A tyrosine on a loop of the target, a YdhG-like domain-containing protein, is the landmark of this site: side chains from all three heavy-chain binding loops (CDRs) of an antibody Fv gather around it. The binder also reaches neighboring hydrophobic residues and the target's N-terminus.

Target sequence: MAAPTSVEDYLAALPEGSRAALEKLRKTIKAAAPEATETISYQMPAFKDHGRLLVAYAAFKHHCSLFPASGAVIEALGEELRPYFTGKGTIRFHGDKPLPAALVEKVVKARLEENAARSRR

Starting Fv: VH: EVQLVQSGAEVKKPGESLKISCKGSGYSSEDLIIGWVRQMPGKGLEWMGIIIAEFMYIRYSPSFQGQVTISADKSISTAYLQWSSLKASDTAMYYCARLVSSGSSGNYFQYWGQGTLVTVSS VL: QSVLTQPPSVSGAPGQRVTISCTGSSSYMGFGRGVHWYQQLPGTAPKLLIYGNNKRPSGVPDRFSGSKSGTSASLAITGLQSEDEADYYCQSFDYLEFLIVFGGGTKLTVL

Here is the predicted structure of the unmutated complex.
């Protein structure tokens, strides 16, 4: 298996369950942040917002992850994040239980606001 | 120019705690991506783990999971490697190195600290 | 025991060509995987020598070259010099497990 050079190549190489969950995740992020650009960072899919990381995501052997769960994300989601938050900085889920689209949208909006606040300084 | 400066050599006894540091400069503190590498006397390089501050992500080598703690303070561009209880077998040189990701070229360590010698003996 | 296999040592006379091999399973060394090489001079930190199989960072002489075929990578050093006497390590990355691995290292002796 070749190292992915595009998000499409990355997703195509995944087992079906993880692929479906991450394809859904990708579509939700793209809809919530239509001006963000896609790239591969550290051989994982990422969305960038005017050159800054917006979110990244990946499938691993036993789970999928969405990065980062920053302080702003944790504050914005509160208790809604609890089923998916297993430690610092990572939203974890299983491929057979995709993240709800509404939760993903809130994460993206929190990250967009966080990046905008940093630009205004 | 990117530089990684590590804390000085340590002489410790078994059971003592230790936290060593790696301070980076020449890149944004948001781009703090530091791996730790052990080299036991006369031996090769062993990857211990990595912190990607931008992702808020820490990955340990299975051999080192639960044996050390990797952390960072982004406000001062510094990564840390920490033991709660040192053993004589922890005697080694410890390097920090900055990971670079280049799409089709992969992930590699372009910049290295000077090393921190840790000696653990009774 | 490293999952990437290097010969423990190689030697050559000044001016000669030497090669250092690095082999492993397809999960680390398969098609599309980048293999990287480091030089560690005695008493110093490792230094990146080759990245992405065959690319040289700025400041590395063109007598150092890398190649990869199948699950085998090679570092070649031509015009061997006494200052090339060092330990050499290959490194790969498993993106499915997010694991970084080094080869066991090769000591190069200049005769």
């Amino acid at each position: 298996m070749a190292a992915p050079t595009s998000v499409e190549d990355y997703l195509a190489a995944l087992p079906e369950g993880s692929r479906a969950a991450l394809e859904k995740l990708r579509k939700t992020i793209k809809a919530a942040a239509p001006e963000a650009t896609e790239t591969i960072s550290y051989q994982m899919p990422a969305f960038k917002d005017h050159g800054r990381l917006l979110v990244a995501y990946a499938a691993f052997k036993h789970h999928c992850s969405l990065f980062p769960a920053s302080g702003a994300v944790i504050e914005a989601l509160g208790e809604e994040l609890r089923p998916y938050f297993t430690g610092k900085g990572t939203i974890r889920f299983h491929g057979d239980k995709p993240l709800p689209a509404a939760l993903v949208e809130k994460v993206v909006k929190a990250r967009l606001e966080e990046n905008a606040a940093r630009s205004r300084r | 120019e990117v530089q990684l400066v590590q804390s000085g050599a340590e002489v410790k006894k078994p059971g003592e705690s230790l936290k060593i540091s790696c301070k980076g400069s020449g890149y944004s503190s948001e781009d703090l991506i530091i791996g730790w590498v052990r080299q036991m006397p006369g031996k090769g390089l062993e990857w211990m783990g990595i912190i990607i501050a931008e992702f808020m992500y820490i990955r340990y080598s299975p051999s080192f999971q639960g044996q050390v703690t990797i952390s960072a303070d982004k406000s001062i561009s510094t990564a840390y490697l920490q033991w709660s209880s040192l053993k004589a077998s922890d005697t080694a040189m410890y390097y920090c190195a900055r990971l670079v990701s280049s799409g089709s070229s992969g992930n590699y360590f372009q910049y290295w600290g000077q090393g921190t010698l840790v000696t653990v003996s009774s | 025991q490293s999952v990437l296999t290097q010969p423990p040592s190689v030697s050559g006379a000044p001016g000669q060509r030497v090669t250092i091999s690095c082999t492993g399973s397809s999960s680390y060394m398969g098609f599309g995987r980048g293999v990287h090489w480091y030089q560690q001079l005695p008493g110093t930190a490792p230094k990146l020598l080759i990245y992405g199989n065959n690319k040289r960072p700025s400041g590395v002489p063109d007598r150092f070259s890398g190649s990869k075929s199948g699950t085998s990578a090679s570092l070649a050093i031509t015009g061997l010099q006494s200052e090339d006497e060092a330990d050499y390590y290959c490194q790969s990355f498993d993106y499915l497990e997010f694991l970084i691995v080094f080869g066991g290292g090769t000591k190069l002796t200049v005769l």

Every structure and outcome here is computed with a model, so the effects are plausible predictions that no measurement has checked. Numbering runs sequentially along each chain rather than by an antibody scheme, and the landmark is target Tyr42. Each step makes one or more swaps in the reference, the best design so far, and is judged against it.

## Step 1: Heavy-chain 33

With alanine in place of heavy-chain Ile33, in CDR-H1, the predicted effect on binding is a large improvement. Both side chains rest against target Tyr42. With alanine, however, heavy-chain Leu99 also meets that tyrosine, and heavy-chain Asn107 hydrogen-bonds to its backbone. Farther away, light-chain Phe31 gains target Met1, while light-chain Tyr95 loses target Pro4.

The branched isoleucine probably crowds the tyrosine, whereas a methyl group lets the neighbors close in. This variant becomes the reference.

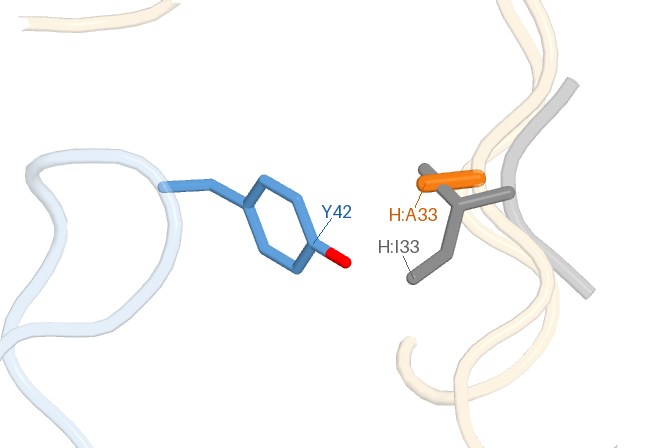
Alanine in place of heavy-chain Ile33 beside target Tyr42, with the old side chain gray, the new one orange and the target blue. Dashes in these pictures mark polar contacts in a single prediction; only those that persist from model to model count as bonds in the text.

## Step 2: Heavy-chain 103 and 104

Phenylalanine in place of heavy-chain Gly103 and isoleucine in place of heavy-chain Ser104, both in CDR-H3, are thought to leave the Fv less able to bind. The original pair only grazes the target between Ala2 and Thr5. The new ring reaches target Ile40, but the isoleucine finds no lasting partner.

Added hydrophobic bulk may go unburied or disturb the loop, though neither swap can be blamed alone. Both are dropped.

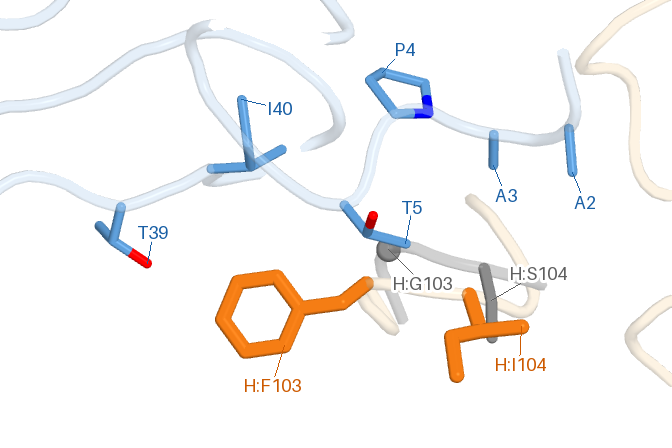
Phenylalanine in place of heavy-chain Gly103 and isoleucine in place of heavy-chain Ser104, with target Ala2 to Thr5, Thr39 and Ile40.

## Step 3: Heavy-chain 52 and 57

In CDR-H2, arginine in place of heavy-chain Ile52 and leucine in place of heavy-chain Tyr57 make the modelled binding far worse. In the reference, the isoleucine lies against target Tyr42 and the tyrosine against target Phe67. The variant cannot be placed reliably on the target, so its contacts are unknown.

A long, charged side chain may be hard to fit beside target Tyr42, and losing an aromatic ring may add to the cost. The reference stands.

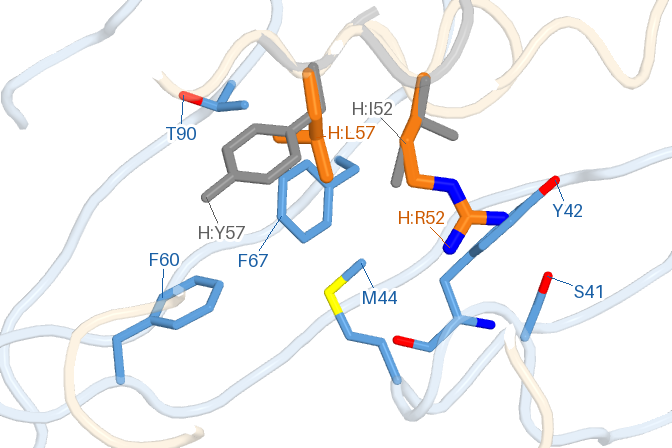
Arginine in place of heavy-chain Ile52 and leucine in place of heavy-chain Tyr57, overlaid on the reference pose near target Tyr42, Met44, Phe60 and Phe67.

## Step 4: Heavy-chain 57 and light-chain 34

Phenylalanine in place of heavy-chain Tyr57, with proline in place of light-chain Gly34 in CDR-L1, is computed to be favorable for binding. The ring keeps its contact with target Phe67 without the hydroxyl. Proline meets target Ala3, where glycine had no stable contact, and heavy-chain Ser104 gains a backbone-to-backbone hydrogen bond with the same alanine.

Phenylalanine may suit the nonpolar surroundings, and proline may steady its loop, but their shares cannot be separated. Both carry forward.

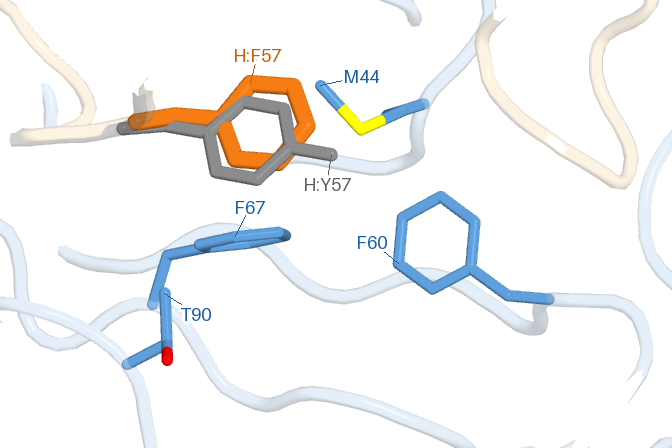
Phenylalanine in place of heavy-chain Tyr57, with target Met44, Phe60, Phe67 and Thr90.

## Step 5: Heavy-chain 56 and light-chain 95

With aspartate in place of heavy-chain Met56 in CDR-H2 and valine in place of light-chain Tyr95 in CDR-L3, the expected effect on binding is an improvement. Methionine spreads over target Ala69, Ser70, Gly71 and Gly89, while the shorter aspartate sits against target Pro68 and Gly89. Valine trades the tyrosine's contact with target Tyr10 for target Met1 and Gln43.

The surroundings adjust too. Heavy-chain Asn107 reaches target Gln43, the backbone bond to target Ala3 passes from heavy-chain Ser104 to light-chain Gly32, and light-chain Arg33 replaces light-chain Phe31 against target Met1. Smaller side chains may let the interface settle differently. Both swaps join the reference.

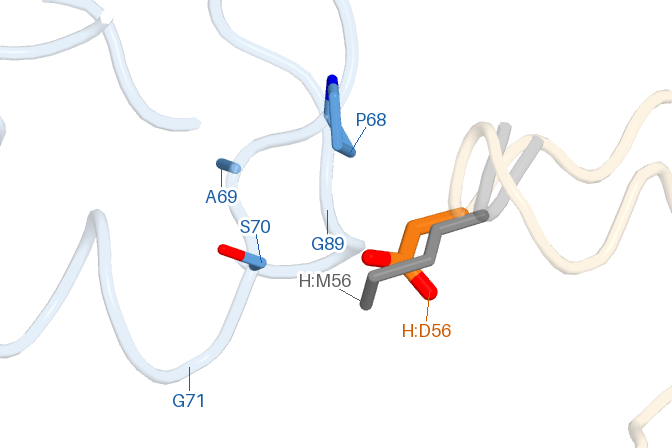
Aspartate in place of heavy-chain Met56, with target Pro68 to Gly71 and Gly89.

## Step 6: Heavy-chain 103

Histidine in place of heavy-chain Gly103 is predicted to leave the Fv about as able to bind as before. Glycine brushes target Ala3, Pro4 and Gln43, whereas histidine lies against target Thr5 and Ile40. Target Gln43 gains a hydrogen bond from the backbone of heavy-chain Ser102 but loses its contact with heavy-chain Asn107.

A ring evidently fits here, yet new contacts need not bring a net gain. Glycine stays.

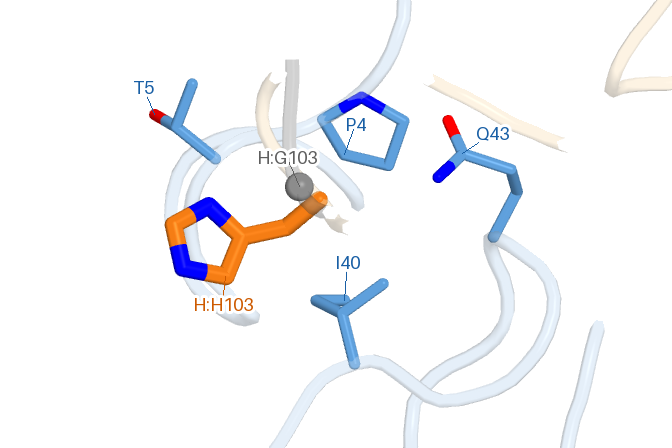
Histidine in place of heavy-chain Gly103, with target Pro4, Thr5, Ile40 and Gln43.

## Step 7: Heavy-chain 99 and light-chain 33

Glycine in place of heavy-chain Leu99 in CDR-H3 and tyrosine in place of light-chain Arg33 in CDR-L1 make predicted binding far worse. Glycine hardly reaches target Tyr42, which the leucine pressed against, and the new tyrosine only skims target Met1 and Ala2, where arginine rested on Met1. Heavy-chain Asn107 loses its hydrogen bond to the target Tyr42 backbone. Target Gln43 gains hydrogen bonds from heavy-chain Ser101 and Gly103 but loses packing from heavy-chain Asn107 and light-chain Val95.

A gap beside target Tyr42 is a likely cause, although the light-chain swap may contribute. Neither is kept.

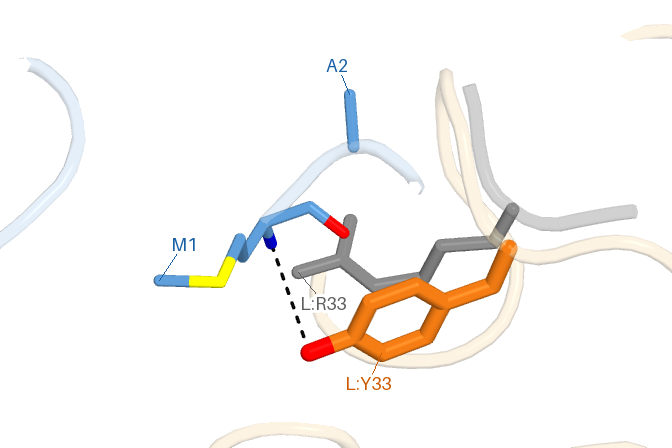
Tyrosine in place of light-chain Arg33, with target Met1 and Ala2.

## Step 8: Heavy-chain 57

Alanine in place of heavy-chain Phe57 is modelled as unfavorable for binding. In the current reference, the ring spans target Phe60 and Phe67; alanine retains only the latter. This lone swap suggests that the position needs enough nonpolar surface to cover the target's aromatic patch. Phenylalanine stays.

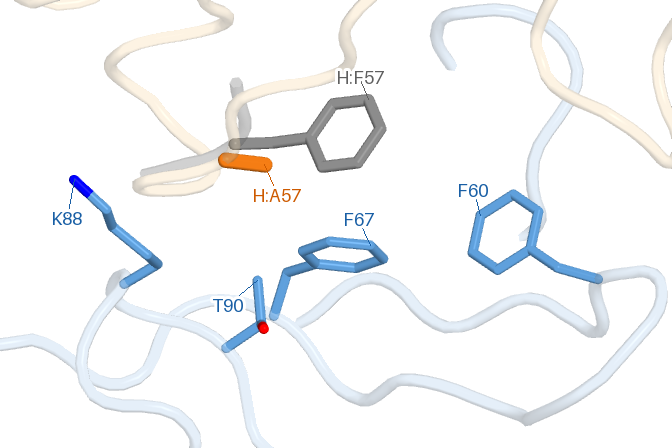
Alanine in place of heavy-chain Phe57, with target Phe60, Phe67, Lys88 and Thr90.

## Step 9: Light-chain 98

With leucine in place of light-chain Phe98, in CDR-L3, the computed effect on binding is a reduction. Leucine holds on to target Phe60 but gives up target Met44. Heavy-chain Phe57 also loses target Phe60, and light-chain Val95 loses target Met1.

Hydrophobicity alone seems insufficient: the broad ring probably fills the space and supports its neighbors. The reference is unchanged.

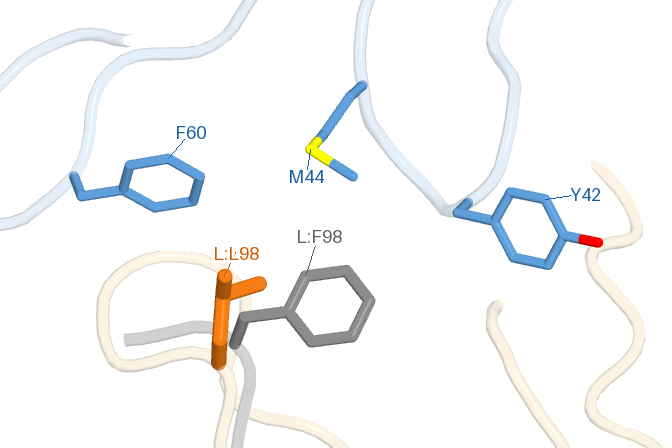
Leucine in place of light-chain Phe98, with target Tyr42, Met44 and Phe60.

## Step 10: Heavy-chain 56

Serine in place of heavy-chain Asp56 is expected to leave the Fv roughly as able to bind. Serine keeps the contact with target Gly89 and loses that with target Pro68. Neither that lost contact nor the negative charge appears essential. The reference keeps aspartate.

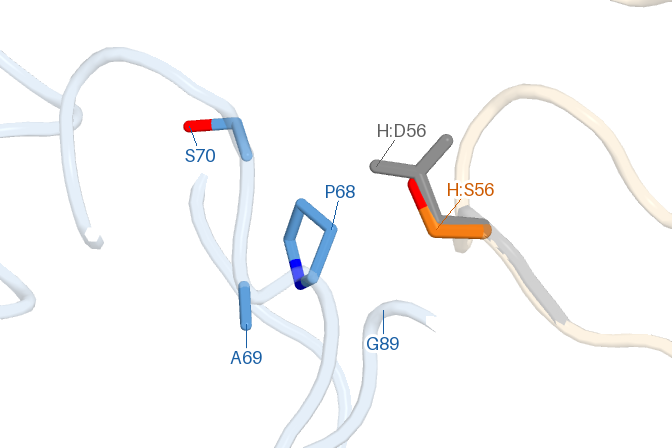
Serine in place of heavy-chain Asp56, with target Pro68, Ala69, Ser70 and Gly89.

## Step 11: Heavy-chain 56 and 104

Serine in place of heavy-chain Asp56, now with glycine in place of heavy-chain Ser104, makes little difference to predicted binding. The new serine again keeps only target Gly89, and glycine, like its predecessor, just skirts the target's N-terminal stretch. Target Gln43 picks up hydrogen bonds from heavy-chain Ser101 and Gly103 while losing light-chain Val95.

Such bonds may gain little because they replace bonds to water. Neither swap is adopted.

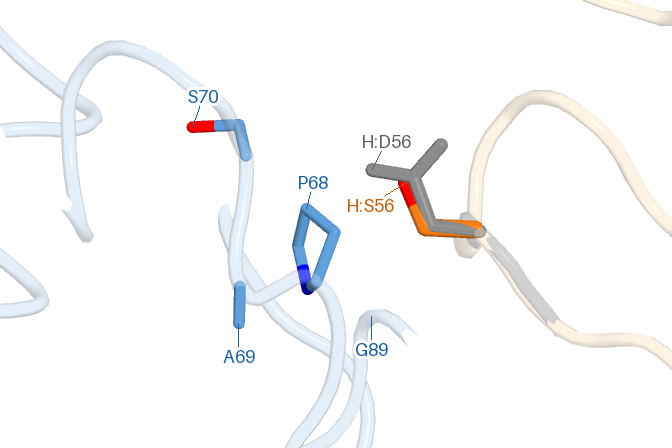
Serine in place of heavy-chain Asp56, near target Pro68 to Ser70 and Gly89.

## Step 12: Heavy-chain 56 and light-chain 33

Serine in place of heavy-chain Asp56, paired with asparagine in place of light-chain Arg33, is computed to be about neutral for binding. Serine behaves as before, and asparagine exchanges arginine's packing against target Met1 for a faint touch on Met1 and Ala2. The backbone of heavy-chain Asn107 gains a hydrogen bond to target Gln43, while heavy-chain Phe57 loses target Phe60.

The arginine thus looks replaceable, and losing target Phe60 may not fully explain step 8. The reference stands.

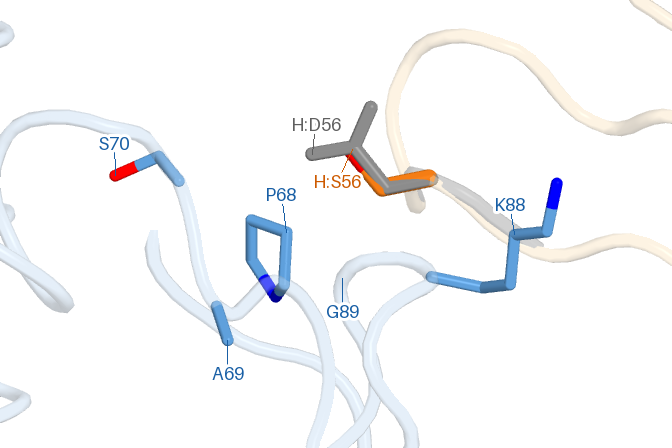
Serine in place of heavy-chain Asp56, with target Pro68 to Ser70, Lys88 and Gly89.

## Step 13: Heavy-chain 104 and light-chain 95

With glycine in place of heavy-chain Ser104 and tyrosine in place of light-chain Val95, the predicted effect on binding is roughly neutral. Glycine remains at the fringe. Where valine meets target Met1 and Gln43, tyrosine covers target Ala3, Pro4 and Gln43 and hydrogen-bonds to the glutamine. Heavy-chain Asp56 loses target Gly89, and light-chain Leu96 loses target Met1.

Tyrosine's return at no evident cost cautions against crediting valine alone for step 5. Neither swap carries forward.

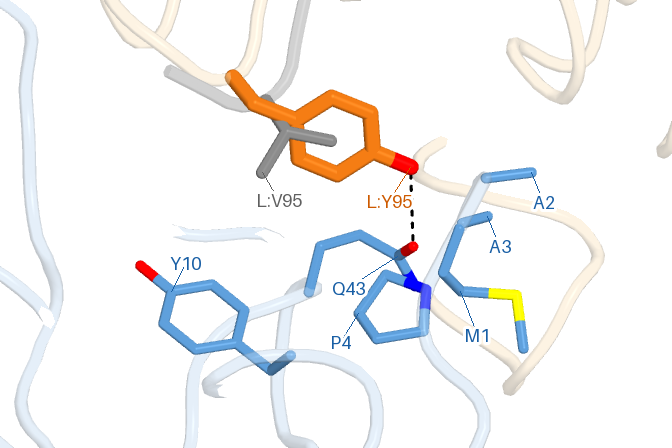
Tyrosine in place of light-chain Val95, with target Met1 to Pro4, Tyr10 and Gln43.

## Step 14: Heavy-chain 52 and 103

Valine in place of heavy-chain Ile52 and phenylalanine in place of heavy-chain Gly103 are predicted to leave the Fv far less able to bind. Valine still touches target Tyr42, and phenylalanine replaces glycine's glancing contacts with target Thr5 and Ile40, as the tolerated histidine did.

These contacts do not explain so large a drop. Looser packing around target Tyr42 or a cost specific to phenylalanine could be responsible. Both swaps are dropped.

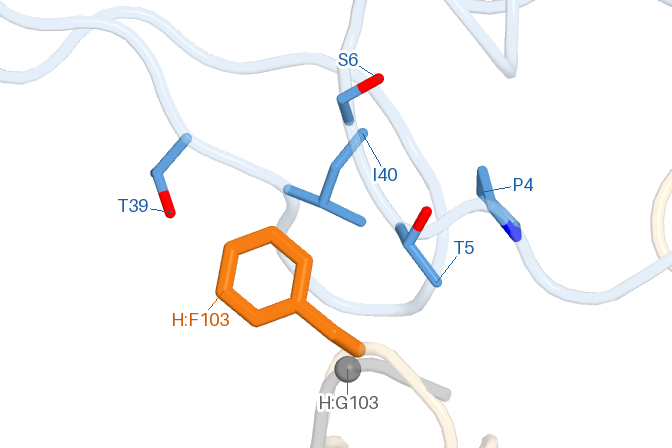
Phenylalanine in place of heavy-chain Gly103, with target Pro4 to Ser6, Thr39 and Ile40.

## What the predictions favor

The best design in the series is the reference from step 5, which ranks far above the start and has a confidently modelled interface. It carries heavy-chain Ala33, Asp56 and Phe57 with light-chain Pro34 and Val95.

Final Fv: VH: EVQLVQSGAEVKKPGESLKISCKGSGYSSEDLAIGWVRQMPGKGLEWMGIIIAEFDFIRYSPSFQGQVTISADKSISTAYLQWSSLKASDTAMYYCARLVSSGSSGNYFQYWGQGTLVTVSS VL: QSVLTQPPSVSGAPGQRVTISCTGSSSYMGFGRPVHWYQQLPGTAPKLLIYGNNKRPSGVPDRFSGSKSGTSASLAITGLQSEDEADYYCQSFDVLEFLIVFGGGTKLTVL

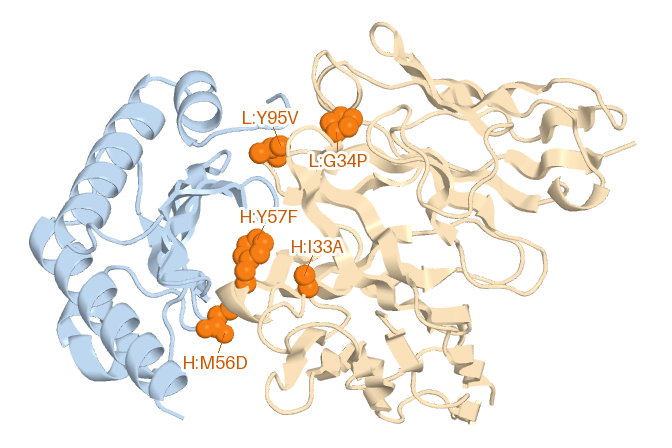
The whole final complex, with the target pale blue, the binder pale orange and side chains that differ from the start as orange spheres.

Around target Tyr42, the predictions favor a close but uncrowded enclosure: small alanine at heavy-chain 33, larger aliphatic side chains at heavy-chain Ile52 and Leu99, and hydrogen bonds to the target backbone from heavy-chain Ser101 and Asn107. Over target Met44, Phe60 and Phe67, they favor phenylalanine at heavy-chain 57 and light-chain 98. Heavy-chain Phe55 shares this patch, and heavy-chain Glu30 forms salt bridges with target Arg52 and Arg118, but neither is varied.

The rim is more permissive. Heavy-chain 56 accepts short, polar aspartate or serine, light-chain 95 appears to accept valine or tyrosine, and proline at light-chain 34 belongs to a favorable pair. The predictions argue against shrinking the rings at heavy-chain 57 and light-chain 98. On the evidence of paired swaps only, they also discourage charge or lost bulk at heavy-chain 52, glycine at heavy-chain 99, and large hydrophobic side chains at heavy-chain 103 and 104.